# Substitutions in a nanobody modelled against a Pseudomonas metallophosphoesterase

Target, a Pseudomonas metallophosphoesterase (possibly a single domain of it): MRLLVMSDLHVEFQPIELPDPALYDVAILAGDINIKGRSSSWACDHFSKETLLVAGNHEFYKSSWNKTLNQLNNPQAAHVQFLEQRTLVIDGVRFLGCTGWADFEGTGNAPLAMLEARALMNDYKVIRVEPQYRKLVPHQTRKVAQESRMWLHRELAQPFEGKTIVVTHFRNRPASTLS

Starting nanobody (VHH), numbered sequentially along the chain: QVQLVESGGGPVEAGGSLRLSCAASGRTSSIDAMAWFRQAPGKEREFLSVLNVYNGRTSIADSVKGRFTMSRDPAKITVYLQMNGLKPEDTAVYYCAAARPYVPSPAEIGKYINDWGQGTQVTVSS

Computed backbone of the complex, before any changes:
């Protein structure tokens, strides 16, 4: 299986030239492709092969958390798949996808790291959460990060005959094989 | 585990319609896809349709496209198969199925079915 792996395209600023579809079997869009749900519609318009989409933080910009997830979960084309704590299998390969976010455990002082993130990071200045349309706060993304890590651990513990690829945005790495 | 119960089968005249239901119970949080299959006498089990549990998107096999429609009740873990324009060759046992991984390929999904219902008989008379 040949993979086209792309992230951080930010196509809202500048269009890009895509590789010939004959060169790959599956496309992976690992977040920060466009703002809002536009990453889904852009993928539907530009890809004809099976396409796996993971949201980055920029997908939530100029929209709400809830609205963005709803739009990404409802692609116009069947070959575009949004992954948020989701598993799917294509041609015997298992794909696990989630945005990831931060759990703030890397510093040994999560409360301090969260306080600094709230003060300094654009994510907590520009992303809103319904119904009250308040700013996203670090404890909300920490909870999502913890849930995603628990989910990923459980999924990876399941035996699978074939390759497993994990797609995340935070620590923006290409998809990895964990077999 | 997941328990699947089909209902709505029975005899029907050619050109008629039936609506099959499948109710899921048990560990339904582990279900990523719901599917319909059928098995006619002396034939292998045939894929008919699949529904992605997260977004409600469905795929229908070409052999029944335009006649069969899959849907769900989002308030319950229940899926439906609406069958219109029924023909004698649609006579089969119809099975509900559940899979943990969503598998977009109709040719592959059968390998990943975790749970099968016991089936409901549909008999189409000419």
């Amino acid at each position: 299986m040949r993979l086209l792996v792309m992230s951080d395209l930010h196509v809202e600023f500048q269009p890009i030239e895509l590789p010939d579809p004959a060169l790959y079997d599956v496309a992976i869009l690992a977040g920060d492709i466009n703002i809002k749900g536009r990453s889904s519609s852009w993928a539907c318009d530009h890809f004809s092969k099976e396409t796996l989409l993971v949201a980055g933080n920029h997908e939530f910009y100029k929209s709400s958390w809830n609205k963005t997830l709803n739009q990404l979960n409802n692609p116009q084309a069947a070959h575009v798949q949004f992954l948020e704590q989701r598993t799917l299998v294509i041609d015997g390969v298992r794909f696990l996808g989630c945005t990831g976010w931060a759990d703030f455990e890397g510093t040994g002082n999560a409360p301090l790291a969260m306080l600094e993130a709230r003060a300094l990071m654009n994510d907590y200045k520009v992303i809103r959460v319904e119904p009250q349309y308040r700013k996203l706060v670090p404890h909300q993304t920490r909870k999502v990060a913890q849930e995603s890590r628990m989910w990923l651990h459980r999924e990876l513990a399941q035996p699978f005959e074939g390759k497993t690829i994990v797609v995340t945005h935070f620590r923006n790495r290409p998809a990895s094989t964990l077999s | 585990q997941v328990q699947l119960v089909e209902s709505g089968g029975g005899p029907v005249e050619a050109g008629g319609s039936l609506r099959l239901s499948c109710a899921a119970s048990g560990r339904t949080s582990s279900i990523d896809a719901m599917a319909w299959f059928r098995q006619a006498p002396g034939k292998e089990r045939e894929f008919l349709s699949v529904l992605n549990v997260y977004n409600g998107r469905t795929s229908i096999a070409d052999s029944v496209k335009g006649r069969f429609t899959m849907s769900r009740d989002p308030a319950k873990i229940t899926v439906y198969l609406q069958m219109n324009g029924l023909k004698p060759e649609d006579t089969a046992v119809y099975y509900c199925a559940a899979a943990r991984p969503y598998v977009p390929s109709p040719a592959e999904i059968g390998k990943y079915i975790n749970d099968w219902g016991q089936g409901t008989q549909v008999t189409v008379s000419s």

All structures and binding outcomes here are computed predictions, not measurements.

## Trial 1: N55I

N55I appears strongly detrimental to predicted binding relative to the starting design. Nanobody N55, in CDR2, only grazes target N73, N74 and P75, yet the isoleucine variant has no reliable docked arrangement. Such marginal contacts do not explain the loss, although a branched, nonpolar residue may suit the loop's shape poorly. The starting sequence remains the working design.

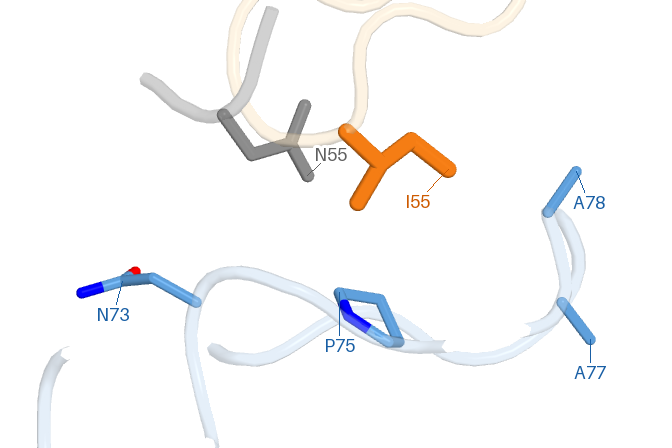
N55I near target N73, P75, A77 and A78, with the old side chain gray, the new one orange and target residues blue. These views use one predicted model apiece and draw its polar contacts as dashes; the text counts only contacts that most of the models share.

## Trial 2: P101M

Here P101M sharply lowers predicted binding. In the working design, CDR3 residue P101 rests against V89, on a strand of the target. With methionine, the complex cannot be modelled with confidence. Methionine is also nonpolar but reaches much farther, which suggests that room at this position is limited. Proline is kept.

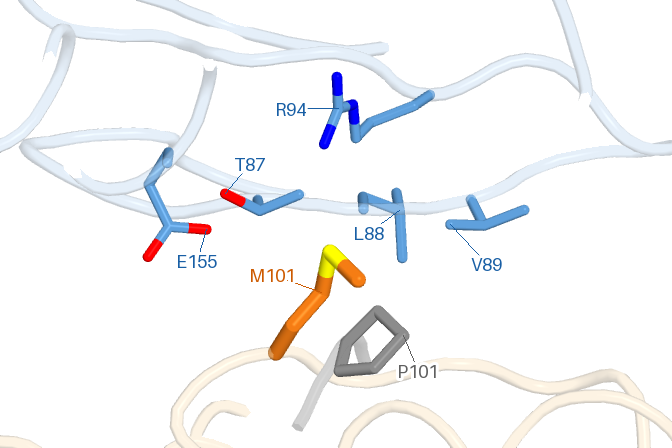
P101M with target T87, L88, V89, R94 and E155.

## Trial 3: Y102N

The predicted affinity class for Y102N is severely compromised. The main chain of CDR3 residue Y102 hydrogen-bonds to that of target V89, and the variant yields no credible binding mode. Asparagine could make the same backbone bond, so the tyrosine side chain probably matters in its own right, perhaps by holding the loop against the strand. The substitution is dropped.

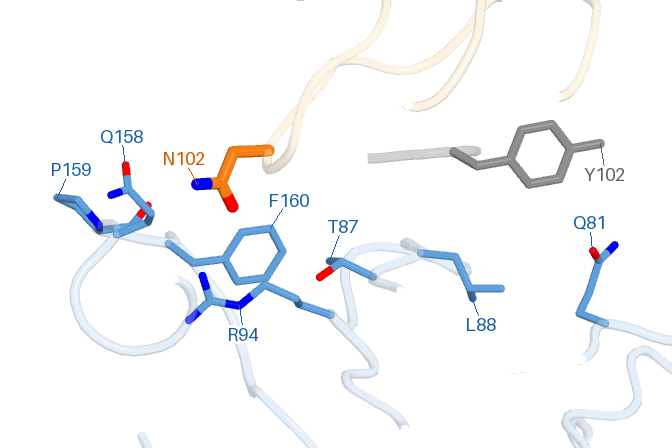
Y102N overlaid on the earlier design's pose, with target Q81, T87, L88 and F160 among the residues drawn.

## Trial 4: R57F

The R57F mutant is classified as affinity-enhancing in the prediction. In CDR2, R57 donates a hydrogen bond to the backbone of target P75 and lies against A78. Phenylalanine gives up that bond but covers P75, A77 and A78, a loop patch whose small nonpolar side chains plausibly suit a flat ring better than a charged group.

Elsewhere, nanobody N52 gains a hydrogen bond to target Q81, N55 settles against P75, and Y102 meets Q81. R57F enters the working design.

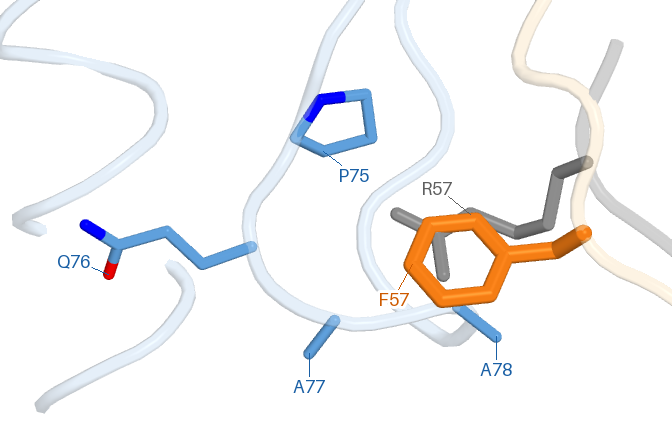
R57F with target P75, Q76, A77 and A78.

## Trial 5: Y102H

In the Y102H variant, predicted recognition of the target is far poorer. Nanobody Y102 now contacts target Q81 as well as pairing with the V89 backbone, whereas histidine leaves the complex without a dependable orientation. Since asparagine fares similarly, a smaller, more polar side chain seems inadequate even when it is aromatic. Tyrosine stays.

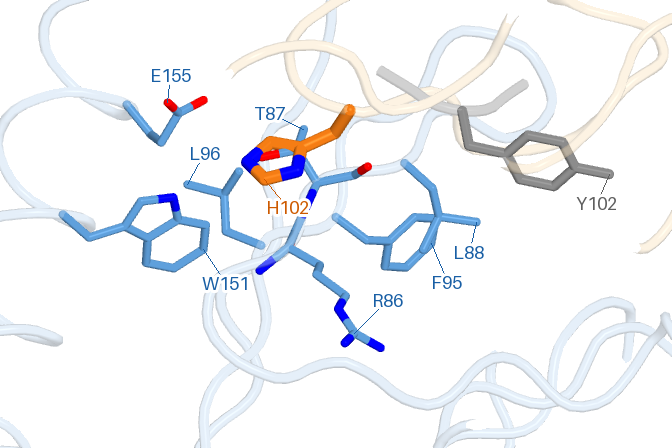
Y102H overlaid on the earlier design's pose, with target R86, T87, L88 and W151 among the residues drawn.

## Trial 6: P104Y

P104Y appears detrimental to predicted binding. CDR3 residue P104 sits against target E50, L88 and I90. Tyrosine hydrogen-bonds to E50, Q81 and the A78 backbone, lies against E50, Q81 and I90, and adds a main-chain bond to V89. Nanobody V103 also reaches V89, but the contacts of position 104 with L88 and of Y102 with Q81 disappear.

The richer hydrogen bonding does not account for the decline. One possibility is that the bulky ring displaces its neighbours and buries polar groups at a cost. The working design retains proline.

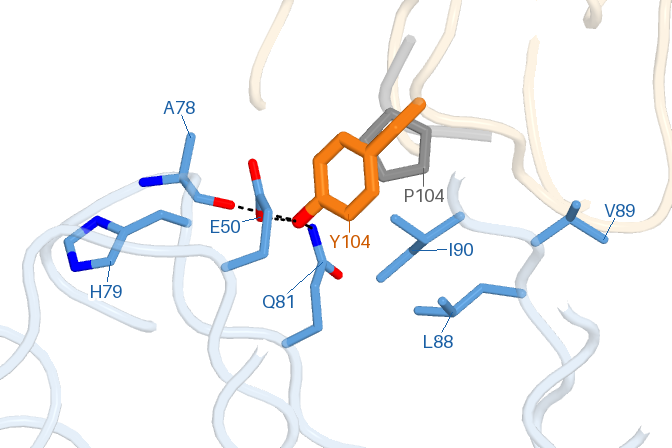
P104Y with target E50, A78, H79, Q81, L88, V89 and I90.

## Trial 7: P101L

Here P101L greatly lowers predicted binding. Nanobody P101 nestles against target T87, L88 and V89 in the working design, and no trustworthy complex emerges with leucine. Together with the methionine result, this suggests that a larger side chain crowds the strand, however suitable its hydrophobicity. Leucine is not adopted.

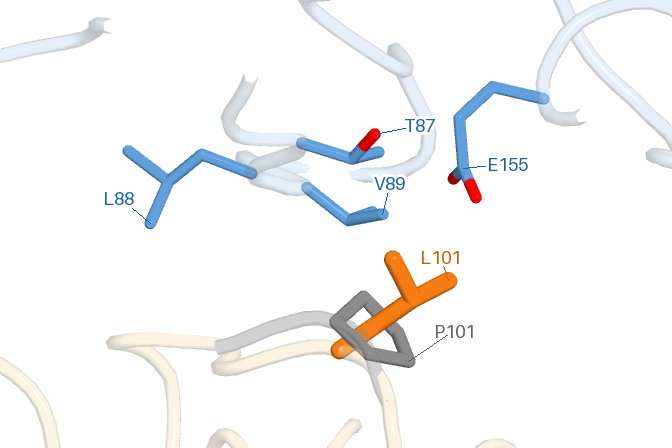
P101L with target T87, L88, V89 and E155.

## Trial 8: F57I

For F57I, the predicted affinity class is compromised. Isoleucine still touches target P75 and A78 but misses A77, which the phenylalanine ring covers. Nanobody N52 also loses its bond to target Q81, N55 leaves P75, and P104 leaves L88. Nonpolar character alone thus seems insufficient, and the breadth of the ring may help seat the surrounding residues. F57 is kept.

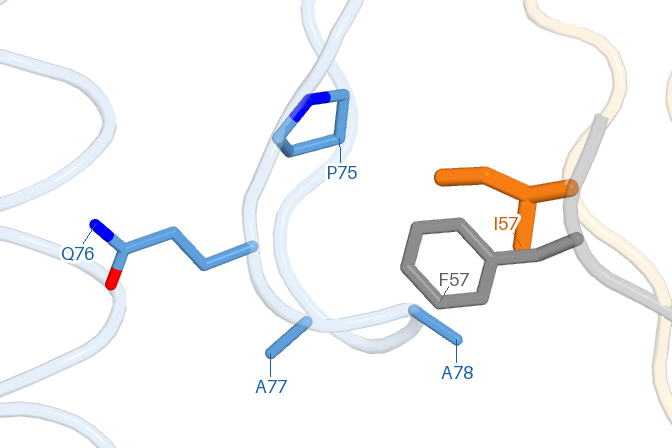
F57I with target P75, Q76, A77 and A78.

## Trial 9: N52D + Y102T + P104K + Y112L

The N52D + Y102T + P104K + Y112L mutant is predicted to be strongly affinity-reducing. In the working design, N52 bonds to target Q81, Y102 contacts Q81 and the V89 backbone, P104 meets E50, L88 and I90, and CDR3 residue Y112 lies over V89 and F160.

The variant, which introduces charges and removes aromatic rings, cannot be placed reliably. Losing Y102 is a plausible cause given the earlier trials, but no substitution is isolated, and none is carried forward.

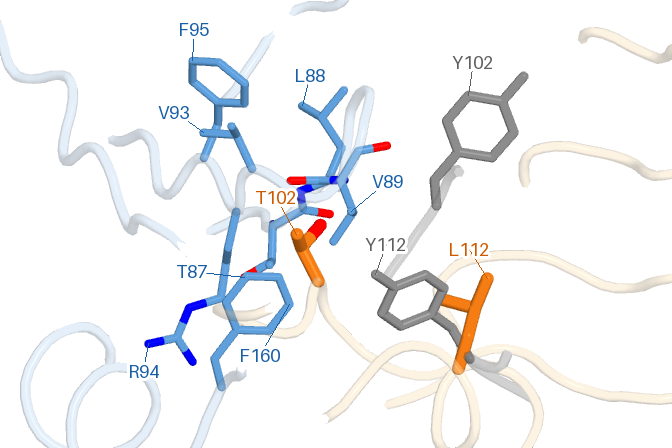
Y112L and Y102T overlaid on the earlier design's pose, with target T87, L88, V89 and F160 among the residues drawn.

## Trial 10: Y54N

In the Y54N variant, predicted recognition of the target is essentially intact. CDR2 residue Y54 leans on target R86, and asparagine preserves that contact while adding a hydrogen bond to it. Nanobody F57 also reaches target Q76, and Y102 gains a main-chain bond to T87. The ring at position 54 therefore seems dispensable, but with no clear gain the working design keeps Y54.

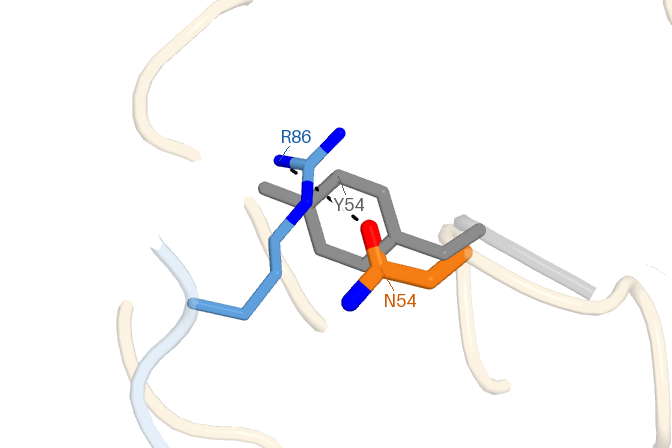
Y54N with target R86.

## Trial 11: P104V

P104V appears beneficial to predicted binding. Valine keeps the proline's contacts with target E50 and I90, gives up L88, and forms a main-chain hydrogen bond with V89. Nanobody N55 gains a bond to target Q81, while Y102 loses contact with that residue.

Unlike proline, valine has a backbone NH, and its branched side chain favors an extended conformation suited to pairing with a strand. Tyrosine makes the V89 bond too, so the advantage probably lies in combining that bond with a compact side chain. P104V joins R57F in the working design.

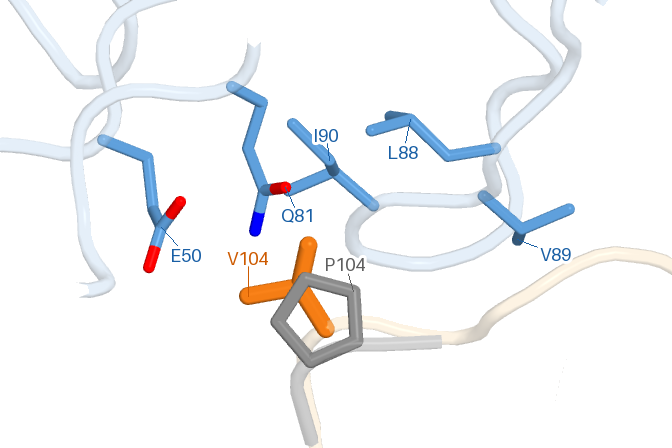
P104V with target E50, Q81, L88, V89 and I90.

## Trial 12: D32Q + Y54A + P101A + K111R

Here D32Q + Y54A + P101A + K111R raises predicted binding. In CDR1, D32 only brushes target T87, whereas the longer, neutral glutamine hydrogen-bonds to the backbone of Q85 and T87 and rests on R86. A54 maintains the tyrosine's contact with R86. A101 keeps the proline's contact with T87 but not V89, and position 111 has no persistent target contact as lysine or arginine.

Nanobody Y102 gains a main-chain bond to target T87, V103 meets V89, and R100 meets Q158, while N55 loses its bond to Q81. Closer pairing along the strand may explain the gain, although no single substitution can be credited. All enter the working design.

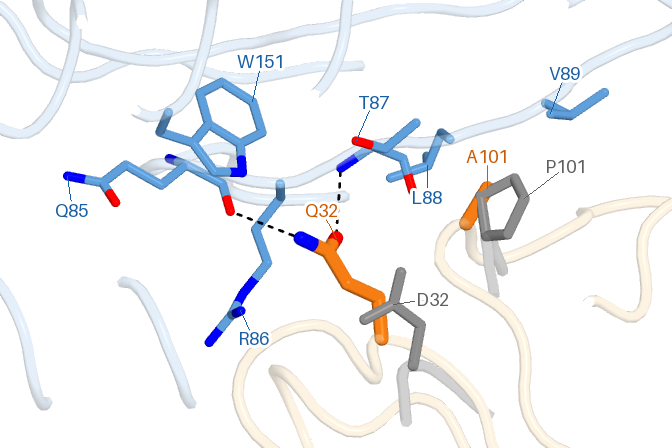
D32Q and P101A with target Q85, R86, T87, L88, V89 and W151.

## Trial 13: S105R

The affinity class predicted for S105R is compromised. CDR3 residue S105 has no lasting contact with the target, whereas arginine forms a salt bridge with target D91. Nanobody V104 picks up target L88, but N55 loses P75. The charge pair may be too exposed to repay the cost of ordering arginine, though the contacts do not settle this. Serine is retained.

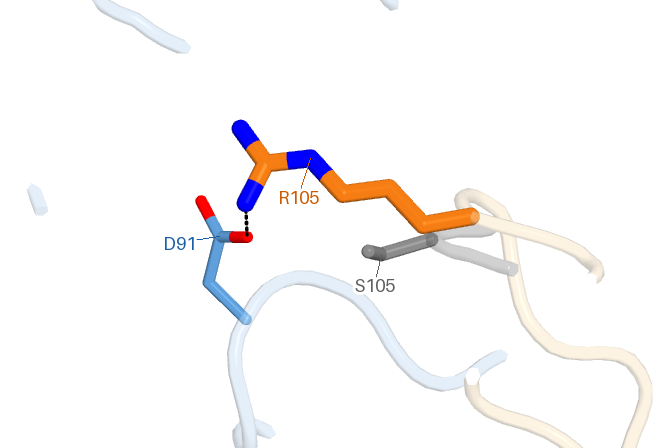
S105R with target D91.

## Trial 14: N55M + R100S + A101Q + Y112V

The N55M + R100S + A101Q + Y112V mutant is classified as strongly affinity-reducing in the prediction. Beforehand, N55 touches target P75, R100 in CDR3 forms a salt bridge with the helix residue E155 and contacts Q158, A101 meets T87, and Y112 covers V89 and F160.

No convincing complex is obtained for the variant. Removing the charge at 100, enlarging 101, shrinking 112 or altering 55 could each contribute, and their effects cannot be separated. The working design is unchanged.

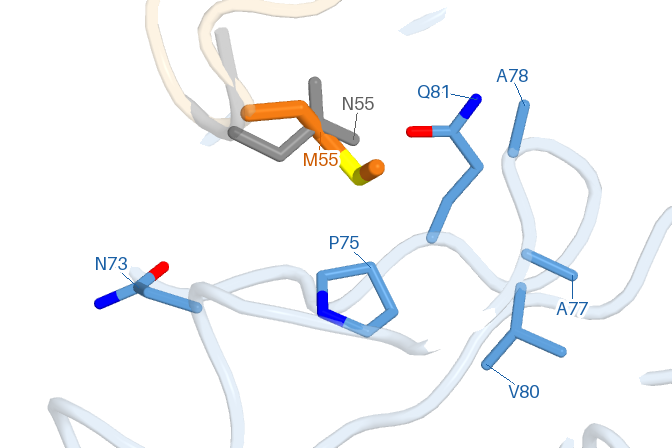
N55M overlaid on the earlier design's pose, with target N73, P75, A77, A78, V80 and Q81.

## Trial 15: F57L + A101I + Y102H + Y112N

In the F57L + A101I + Y102H + Y112N variant, predicted recognition of the target is much poorer. The original residues engage the target's P75–A78 patch (F57), T87 (A101), L88 and the backbone of T87 and V89 (Y102), and V89 and F160 (Y112).

The variant's placement is unresolved. Y102H alone is highly unfavorable in an earlier background and might suffice here, but the other substitutions also remove rings or add bulk beside the strand. None is adopted.

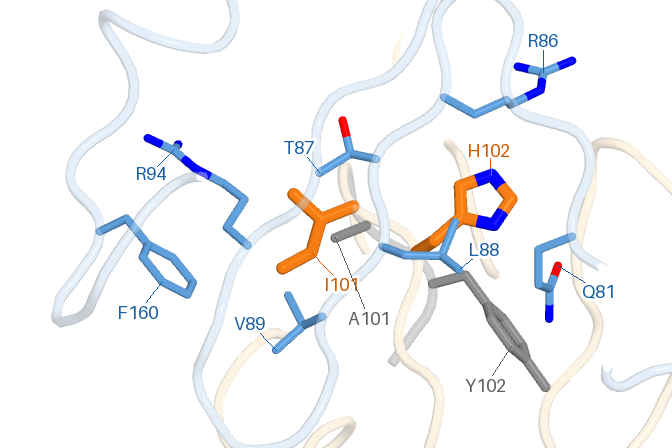
Y102H and A101I overlaid on the earlier design's pose, with target Q81, T87, L88 and V89 among the residues drawn.

## Trial 16: S29D

S29D appears inconsequential for predicted binding. This CDR1 position makes no sustained target contact as serine or aspartate, so the added charge probably faces solvent. The working design keeps S29.

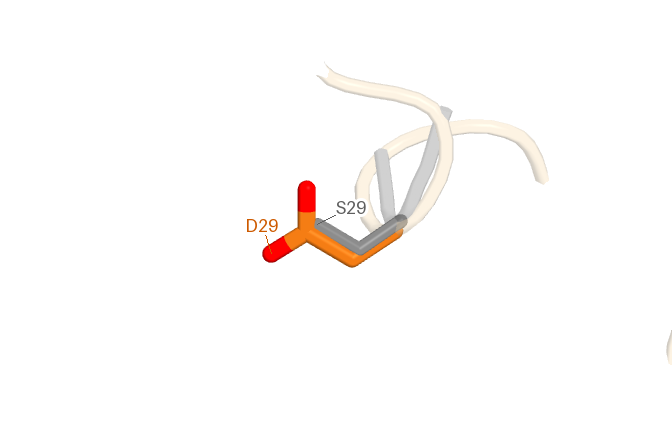
S29D, with no target residue close enough to be drawn.

## Final design

The best design comes from trial 12 and carries D32Q + Y54A + R57F + P101A + P104V + K111R. Its interface is modelled with confidence, and its predicted binding is far better than that of the starting nanobody.

Final sequence: QVQLVESGGGPVEAGGSLRLSCAASGRTSSIQAMAWFRQAPGKEREFLSVLNVANGFTSIADSVKGRFTMSRDPAKITVYLQMNGLKPEDTAVYYCAAARAYVVSPAEIGRYINDWGQGTQVTVSS

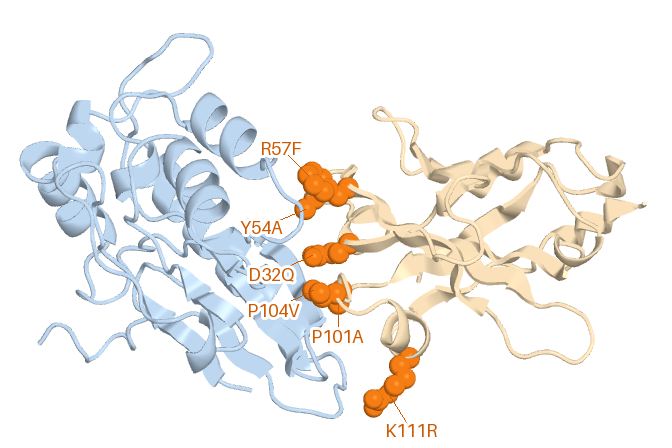
The whole final complex, with the target pale blue, the nanobody pale orange and side chains that differ from the start as orange spheres.

## What the predictions favor

The predictions favor a CDR3 that pairs with the target strand around T87–V89. This goes with a small residue at nanobody position 101, tyrosine at 102, and a compact residue with a free backbone NH, such as valine, at 104. Q32 extends the bonding to the target's Q85 and T87 backbone, although its benefit is seen only in combination.

In CDR2, the favored choices are phenylalanine at 57 over target P75, A77 and A78, and asparagine retained at 55, while 54 tolerates smaller residues. Nanobody N52, R100 and Y112 offer an amide to target Q81, a positive charge to E155 and a ring to V89 and F160, respectively, but none is tested alone.

The models disfavor bulk at 101 or 104, smaller polar residues at 102, isoleucine at 55 or 57, and arginine at 105. Against this target, an added hydrogen bond or salt bridge does not by itself predict tighter binding.